Biochemist: How does a binder grip a site where small hydrophobic side chains mix with charges and polar groups that must shed water to be buried? Our target is the sulfite reductase flavoprotein alpha-component, CysJ, from Buchnera aphidicola subsp. Schizaphis graminum.

Target sequence: YKPAVATVLLNQKITGRNSTKDVHHIELDITNSNIVYTPGDALGVWYQNSSQLIKQILKLLSIRISDKVKVKDKIITIFEALKKNFELTTNTKHIIQKYTDVTQNKFLKKIISDNKKLNNYVKKTPLLKMIYDHPKKLSSQQLISILRPLKPRLYSISSSQSEMNDEVHITVGVVKKQISGTIHLGGSSSYLSQFLKIDDSVKIFVEEKSNFRLP

Starting nanobody, numbered sequentially along the chain: QVQLVESGGGMVQPGGSLRLSCAASGFTFSDYAMSWVRRAPGKGPEWVSTISGSGDSTSYADSVKGRFTISRDNAKNTLYLQMNSLKPEDTALYYCAKETYEWGEGYLSWGQGTQVTVSS

Structure prediction before any mutation:
């Protein structure tokens, strides 16, 4: 809705070192943002994809990192486009269909023709795994045509603005799954927990939850 | 929609005991790990304990080991924290937390909290 820029004040793992869970408490400075929130509201976060994930995808598709592509009437490198503009972890029926159409992959054609197989494949197969299993040389513009625009992620706000005047706090669980020996990280959760450092800027917005609020 | 309602807090003398409860609704309770987190006055949040969805695995912060016991009753959709040998430094607002887990998203849901006050 109204995007603002916040500065990271604290990024602290709050699960014990003996815990199998990786949960972070993150404090953001919202001074001069004109953001107003109440307990029970959610914080939307515009994340960035990791350079490592981008390079893996581009290598599998034989795309040079410096290739140019048109995004919203701007010409930028494919690397810049993938970093901020597109979803690179979530796989959907739409993405699978388009990848199949562009690649003409025979295995994927069988998957999309059977609704049960497609539903199961979507659940089990993040985007990187699909590309890893079925690589193909693509142009940068073909890749952009397959991908979905990056969507901000929502996190429950754990602070009260009456007590934390110029701050907003969130709690983030790290999304991490091992599939066929490869670790697949969630886009937003890994950005917030692992790559975001104190003093970094984060693009955010507030989504009000009018039906259910903390007192 | 997820709802978490904590209860069982109150005032107690040092050395006393309390049992906190968290009633959960709006999700399949047994599928998710659950945690207790506390916030002392003027402090940031402090993780207290976590229990796996099945209840087979538990973990505790060093500050509460041996005194606190986390448990769950998946038939009643209820999370518990038994607190024994309470100390003044255990004074805090205690929250029940559910972990939410989707591709590309990390998200915890919190209850309203229940106040525990340990004073002589």
């Amino acid at each position: 809705y109204k995007p603002a820029v916040a500065t990271v004040l604290l990024n602290q793992k709050i699960t014990g070192r003996n815990s199998t869970k990786d949960v972070h408490h993150i404090e953001l400075d919202i001074t001069n943002s004109n953001i107003v929130y109440t307990p029970g509201d959610a914080l939307g976060v515009w994340y960035q994809n990791s350079s490592q994930l981008i390079k893996q995808i581009l290598k599998l598709l034989s795309i040079r990192i410096s290739d140019k592509v048109k995004v919203k009437d701007k010409i930028i490198t494919i690397f810049e486009a993938l970093k901020k503009n597109f979803e690179l972890t979530t796989n959907t029926k739409h993405i699978i269909q388009k990848y199949t159409d562009v690649t003409q992959n025979k295995f994927l054609k069988k998957i999309i023709s059977d609704n049960k197989k497609l539903n199961n494949y979507v659940k089990k197969t993040p985007l990187l795994k699909m590309i890893y299993d079925h690589p193909k040389k693509l142009s940068s513009q073909q890749l952009i045509s397959i991908l979905r625009p990056l969507k901000p992620r929502l996190y429950s706000i754990s602070s009260s603005q009456s007590e934390m005047n110029d701050e907003v706090h969130i709690t983030v669980g790290v999304v991490k799954k091992q599939i066929s020996g490869t670790i697949h990280l969630g886009g937003s959760s890994s950005y917030l927990s692992q790559f975001l450092k104190i003093d970094d800027s984060v693009k955010i917005f507030v989504e009000e939850k009018s039906n259910f609020r903390l007192p | 929609q997820v709802q978490l309602v904590e209860s069982g807090g109150g005032m107690v003398q040092p050395g006393g005991s309390l049992r906190l409860s968290c009633a959960a609704s709006g999700f399949t309770f047994s599928d998710y790990a659950m945690s207790w987190v506390r916030r002392a006055p003027g402090k940031g949040p402090e993780w207290v304990s976590t229990i796996s969805g099945s209840g087979d695995s538990t973990s505790y912060a060093d500050s509460v080991k041996g005194r606190f016991t986390i448990s769950r009753d998946n038939a009643k959709n209820t999370l518990y924290l038994q607190m024994n040998s309470l100390k003044p430094e255990d004074t805090a607002l205690y929250y029940c937390a559910k972990e939410t887990y989707e591709w590309g998203e990390g998200y915890l849901s919190w209850g309203q909290g229940t106040q525990v006050t340990v004073s002589s």

Structural biologist: The structures and outcomes here are all predictions, so experiments could disagree. The starting nanobody, our first reference, has no reliable placement on the target.

Biochemist: Does the nanobody bind better with Y101->L + E105->Y?

Structural biologist: No, it is predicted to do just as poorly. Moving an aromatic ring along CDR3 and removing an acid still gives no dependable pose, so the reference stays.

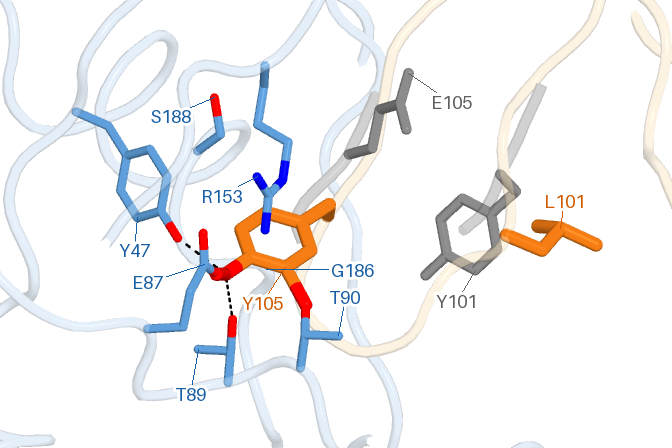
Y101->L + E105->Y near target R153, G186 and S188, with old side chains gray, new ones orange and target residues blue. Here and below, any dashes link polar atoms that lie close in one sampled model; only those that persist from model to model count as bonds in the text.

Biochemist: Suppose G104->N + L108->F are present. Is it a poorer binder?

Structural biologist: No, the prediction is equally poor. CDR3 trades a flexible glycine for an amide and a leucine for a ring, without settling on the target. Neither mutation is kept.

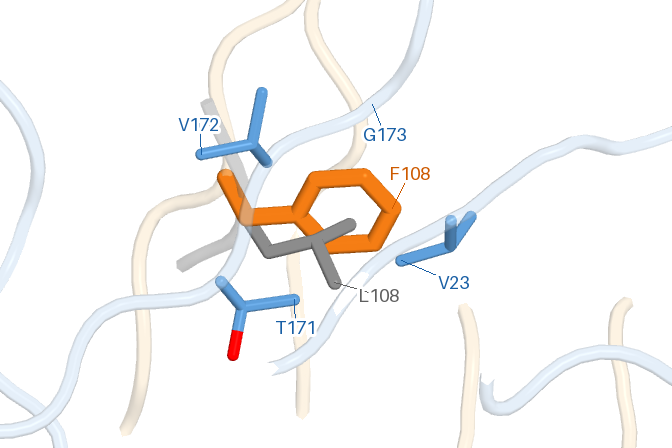
L108->F beside target V23, T171, V172 and G173.

Biochemist: Can you tell me whether E102->P + L108->F improves or worsens binding?

Structural biologist: Neither; it looks neutral in the model. Proline should restrict CDR3, but the placement remains too uncertain to interpret. We keep the starting sequence.

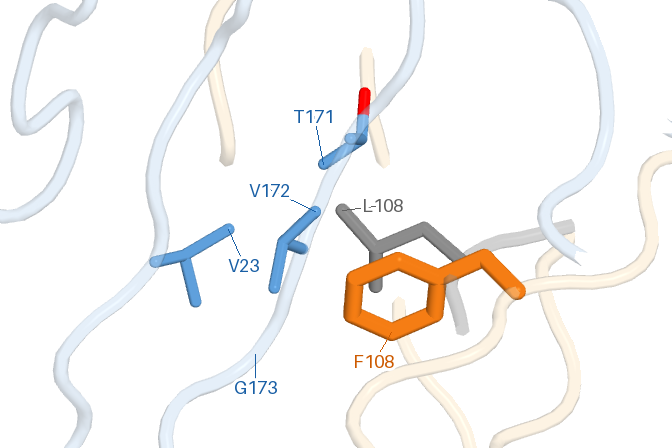
L108->F with target V23 and T171 to G173.

Biochemist: Does T50->D + L108->F weaken binding?

Structural biologist: No, it greatly strengthens predicted binding and becomes the reference. There is now a defined pose, in which D50 of CDR2 forms a salt bridge with target K21. F108 of CDR3 lies against target V23, T171 and G173, while its backbone hydrogen-bonds to target S156.

An acid suits the lysine, and those small strand residues plausibly leave room for a ring. F108 brings no rescue with its earlier partners, but D50 is not tried alone, so the credit goes to the pair.

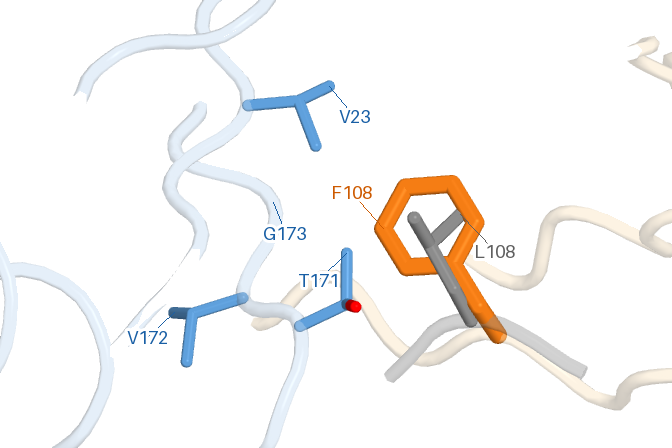
L108->F and target residues V23, T171, V172 and G173.

Biochemist: Would the S52->D + G53->S + D56->G mutant be a stronger or weaker candidate?

Structural biologist: Neither; its computed binding seems equivalent, and the reference stands. These CDR2 positions make no lasting target contact before or after. Elsewhere, binder R39 gains a salt bridge to target E27 while CDR3 loses contacts with target P126, G186 and S189, so the shifts may cancel.

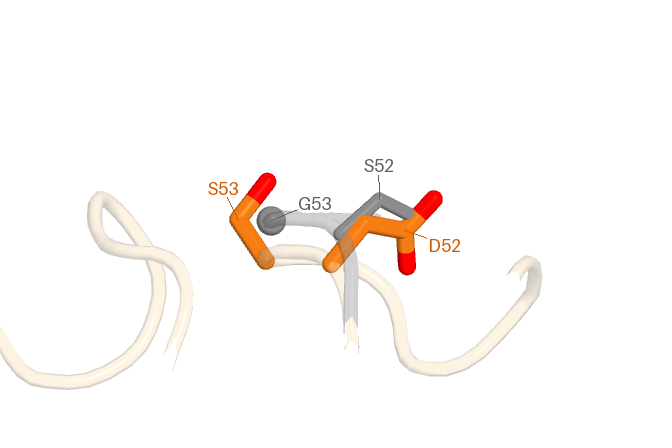
S52->D + G53->S, with no target residue near enough to draw.

Biochemist: Does it bind better with A33->D + G104->N?

Structural biologist: No, the prediction is probably worse, so both are dropped. In CDR1, A33 only grazes target K21. D33 forms a salt bridge with it, but binder D50 loses its own, suggesting that the acids compete. In CDR3, N104 hydrogen-bonds to target T89 and T90, replacing the glycine's backbone bond to target S189. Either exchange could be costly.

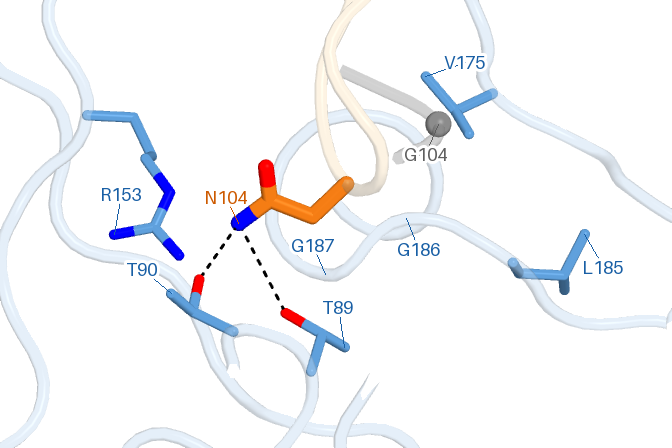
G104->N among target T89, T90, R153 and G186.

Biochemist: Suppose G104->D comes alone. Does that make a poorer binder?

Structural biologist: Yes, probably a poorer one in the model, so glycine stays. D104 retains backbone bonding to target S189 and adds a salt bridge to target R153 and hydrogen bonds to target T89 and G187. Its neighbour E105 gains some packing but loses its hydrogen bond to target S189 and its contact with target G186. I infer that the new interactions may not repay disturbing E105.

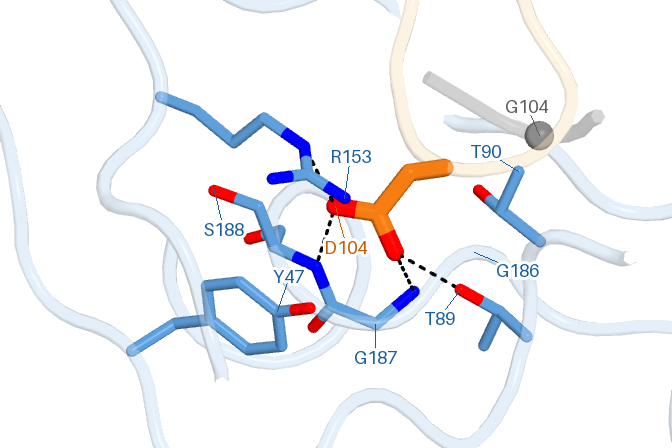
G104->D near target T89, R153 and G187, with the old binder laid onto the new pose.

Biochemist: Does A33->D + S35->T improve or worsen binding?

Structural biologist: It sharply worsens predicted binding, and we discard this CDR1 pair. D33 again pairs with target K21 while D50 loses that bridge. Binder W47 also loses contact with target I14, and binder F108 with target G173. Position 35 has no persistent target contact either way, though threonine's extra methyl might disturb the nanobody's own packing. The two effects cannot be separated.

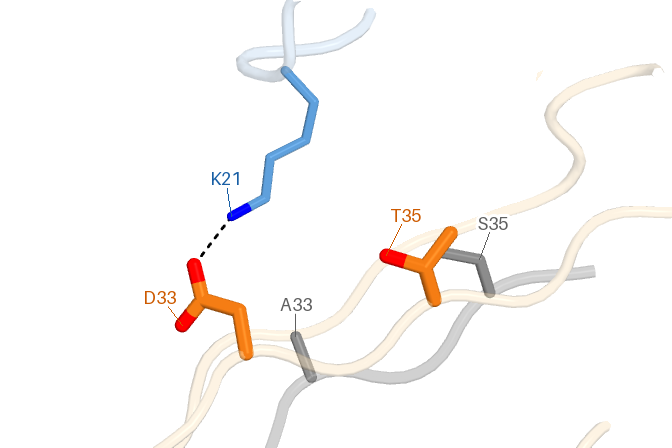
A33->D + S35->T with target K21.

Biochemist: Does S59->Y weaken binding?

Structural biologist: No, it slightly strengthens modelled binding and joins the reference. This CDR2 serine has no stable target contact, whereas tyrosine rests against target S19. Binder E99 also comes against target K21. The longer side chain seems to extend the interface along that target loop.

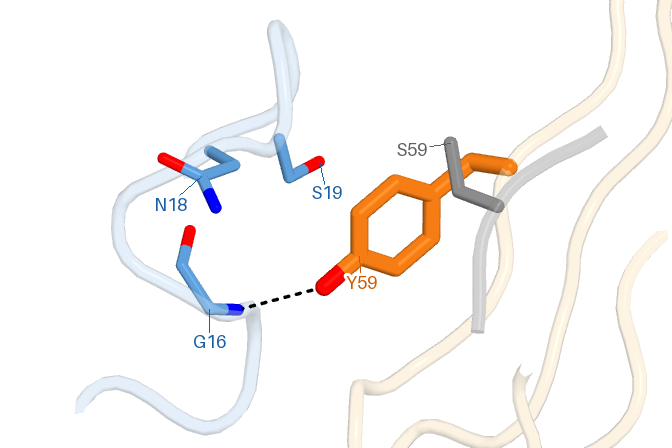
S59->Y beside target G16, N18 and S19.

Biochemist: Would Y59->S + S109->V make a stronger or weaker candidate?

Structural biologist: Much weaker, the prediction suggests, so the reference holds. Y59's contact with target S19 and S109's glancing touch on target S156 give way to an uncertain pose. Reverting Y59 alone would merely restore the previous, slightly poorer reference, which implicates V109 in CDR3. Its branched side chain may fit badly beside F108, though the contacts do not show why.

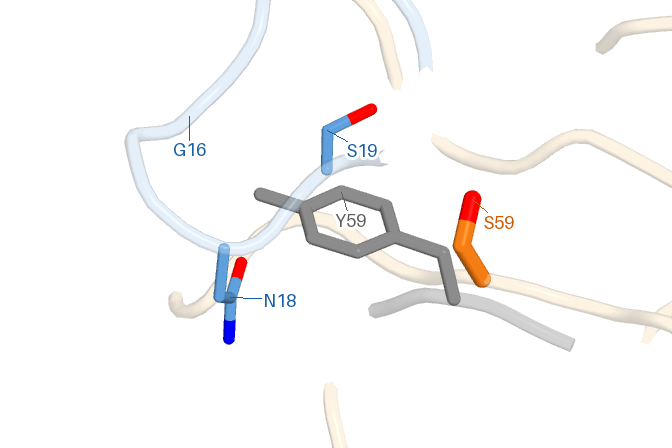
Y59->S beside target G16, N18 and S19.

Biochemist: With Y59 in place, does it bind better with S52->D + G53->S + D56->G?

Structural biologist: No, expected binding is about the same, and the mutations are left out. These CDR2 positions again stay off the target. Contacts appear elsewhere, including binder V2 against target L214, without a clear benefit.

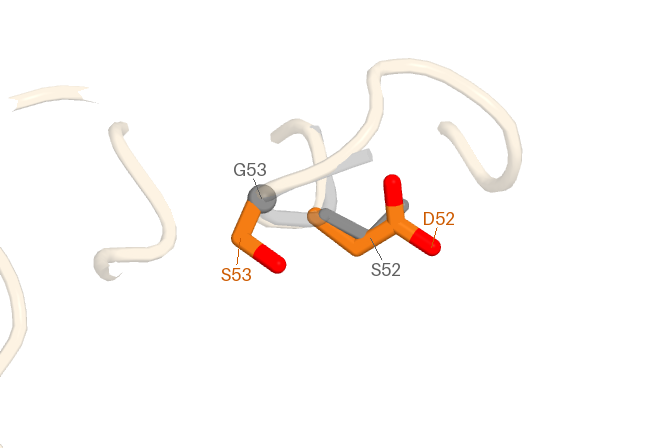
S52->D + G53->S, with no target residue within drawing distance.

Biochemist: Suppose it carries A33->D + A97->V + T100->E. Is it a poorer binder?

Structural biologist: Yes, it is predicted to be poorer and is set aside. D33 bridges to target K21, while CDR3 positions 97 and 100 have no sustained target contact before or after. Despite gains elsewhere, binder Y101, G104 and Y107 lose contacts with target G173, S189 and R153, respectively. CDR3 may be seated less well, but no single mutation can be blamed.

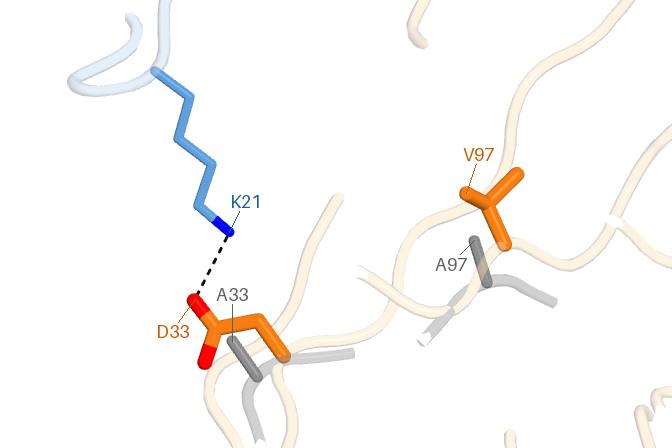
A33->D + A97->V with target K21.

Biochemist: Can you tell me whether A33->D + D50->E + T100->E improves or worsens binding?

Structural biologist: It worsens computed binding greatly, leaving the reference unchanged. The pose that pairs D50 with target K21 is no longer reliable. Glutamate keeps the charge but adds a methylene, which might misplace the carboxylate, and two extra acids could repel nearby ones. Both explanations are conjecture.

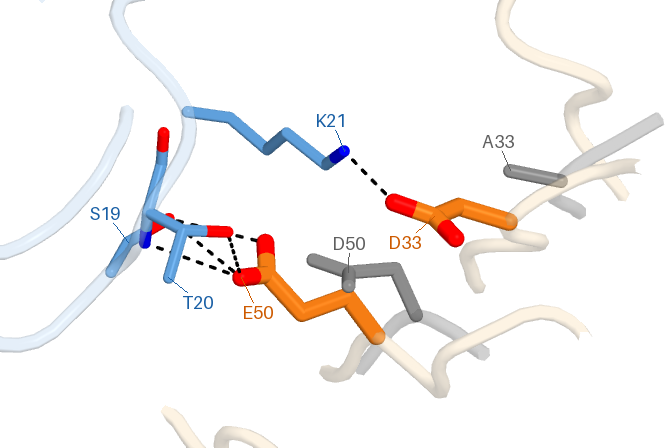
D50->E + A33->D near target S19, T20 and K21.

Biochemist: Does A97->V + T100->Y weaken binding?

Structural biologist: No, it strengthens predicted binding and becomes the reference. Where T100 has no regular partner, Y100 lies against target P215, although binder Y101 loses contact with target G173. Aromatic rings pack well on proline, which could explain the gain. V97, like the alanine it replaces, makes no consistent target contact, but it may contribute indirectly.

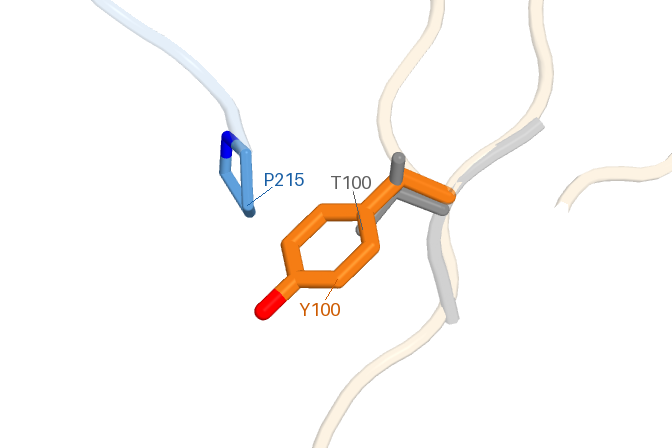
T100->Y with target P215.

Biochemist: Which design is best overall?

Structural biologist: That last mutant, carrying T50->D + S59->Y + A97->V + T100->Y + L108->F. Its interface is confidently modelled, and its predicted binding is far better than at the start.

Final sequence: QVQLVESGGGMVQPGGSLRLSCAASGFTFSDYAMSWVRRAPGKGPEWVSDISGSGDSTYYADSVKGRFTISRDNAKNTLYLQMNSLKPEDTALYYCVKEYYEWGEGYFSWGQGTQVTVSS

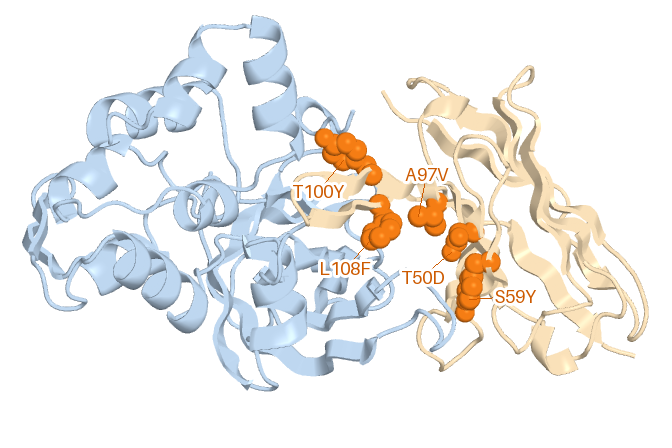
The whole final complex, with the target pale blue, the binder pale orange and side chains that differ from the start as orange spheres.

Biochemist: So what does this target want from a binder?

Structural biologist: The predictions favor well-placed acids and aromatic packing. Binder D50 and E99 pair with target K21. F108 covers the target patch of V23 and T171 to G173, Y59 meets target N18 and S19, Y100 meets target P215, and Y107 lies against target R153, Y155 and L214. They also favor glycine at binder position 104, beside an E105 that hydrogen-bonds to the target backbone from G187 to S189. The framework contributes too, with W47 on target I14, T15 and V23, and R39 paired with target E27.

They argue against valine at binder position 109 and probably aspartate at 104. Every mutant containing D33 also looks worse, although that mutation never comes alone, so be wary of crowding another acid around target K21. In these predictions, a new salt bridge is no assurance of a gain when existing contacts are lost with it.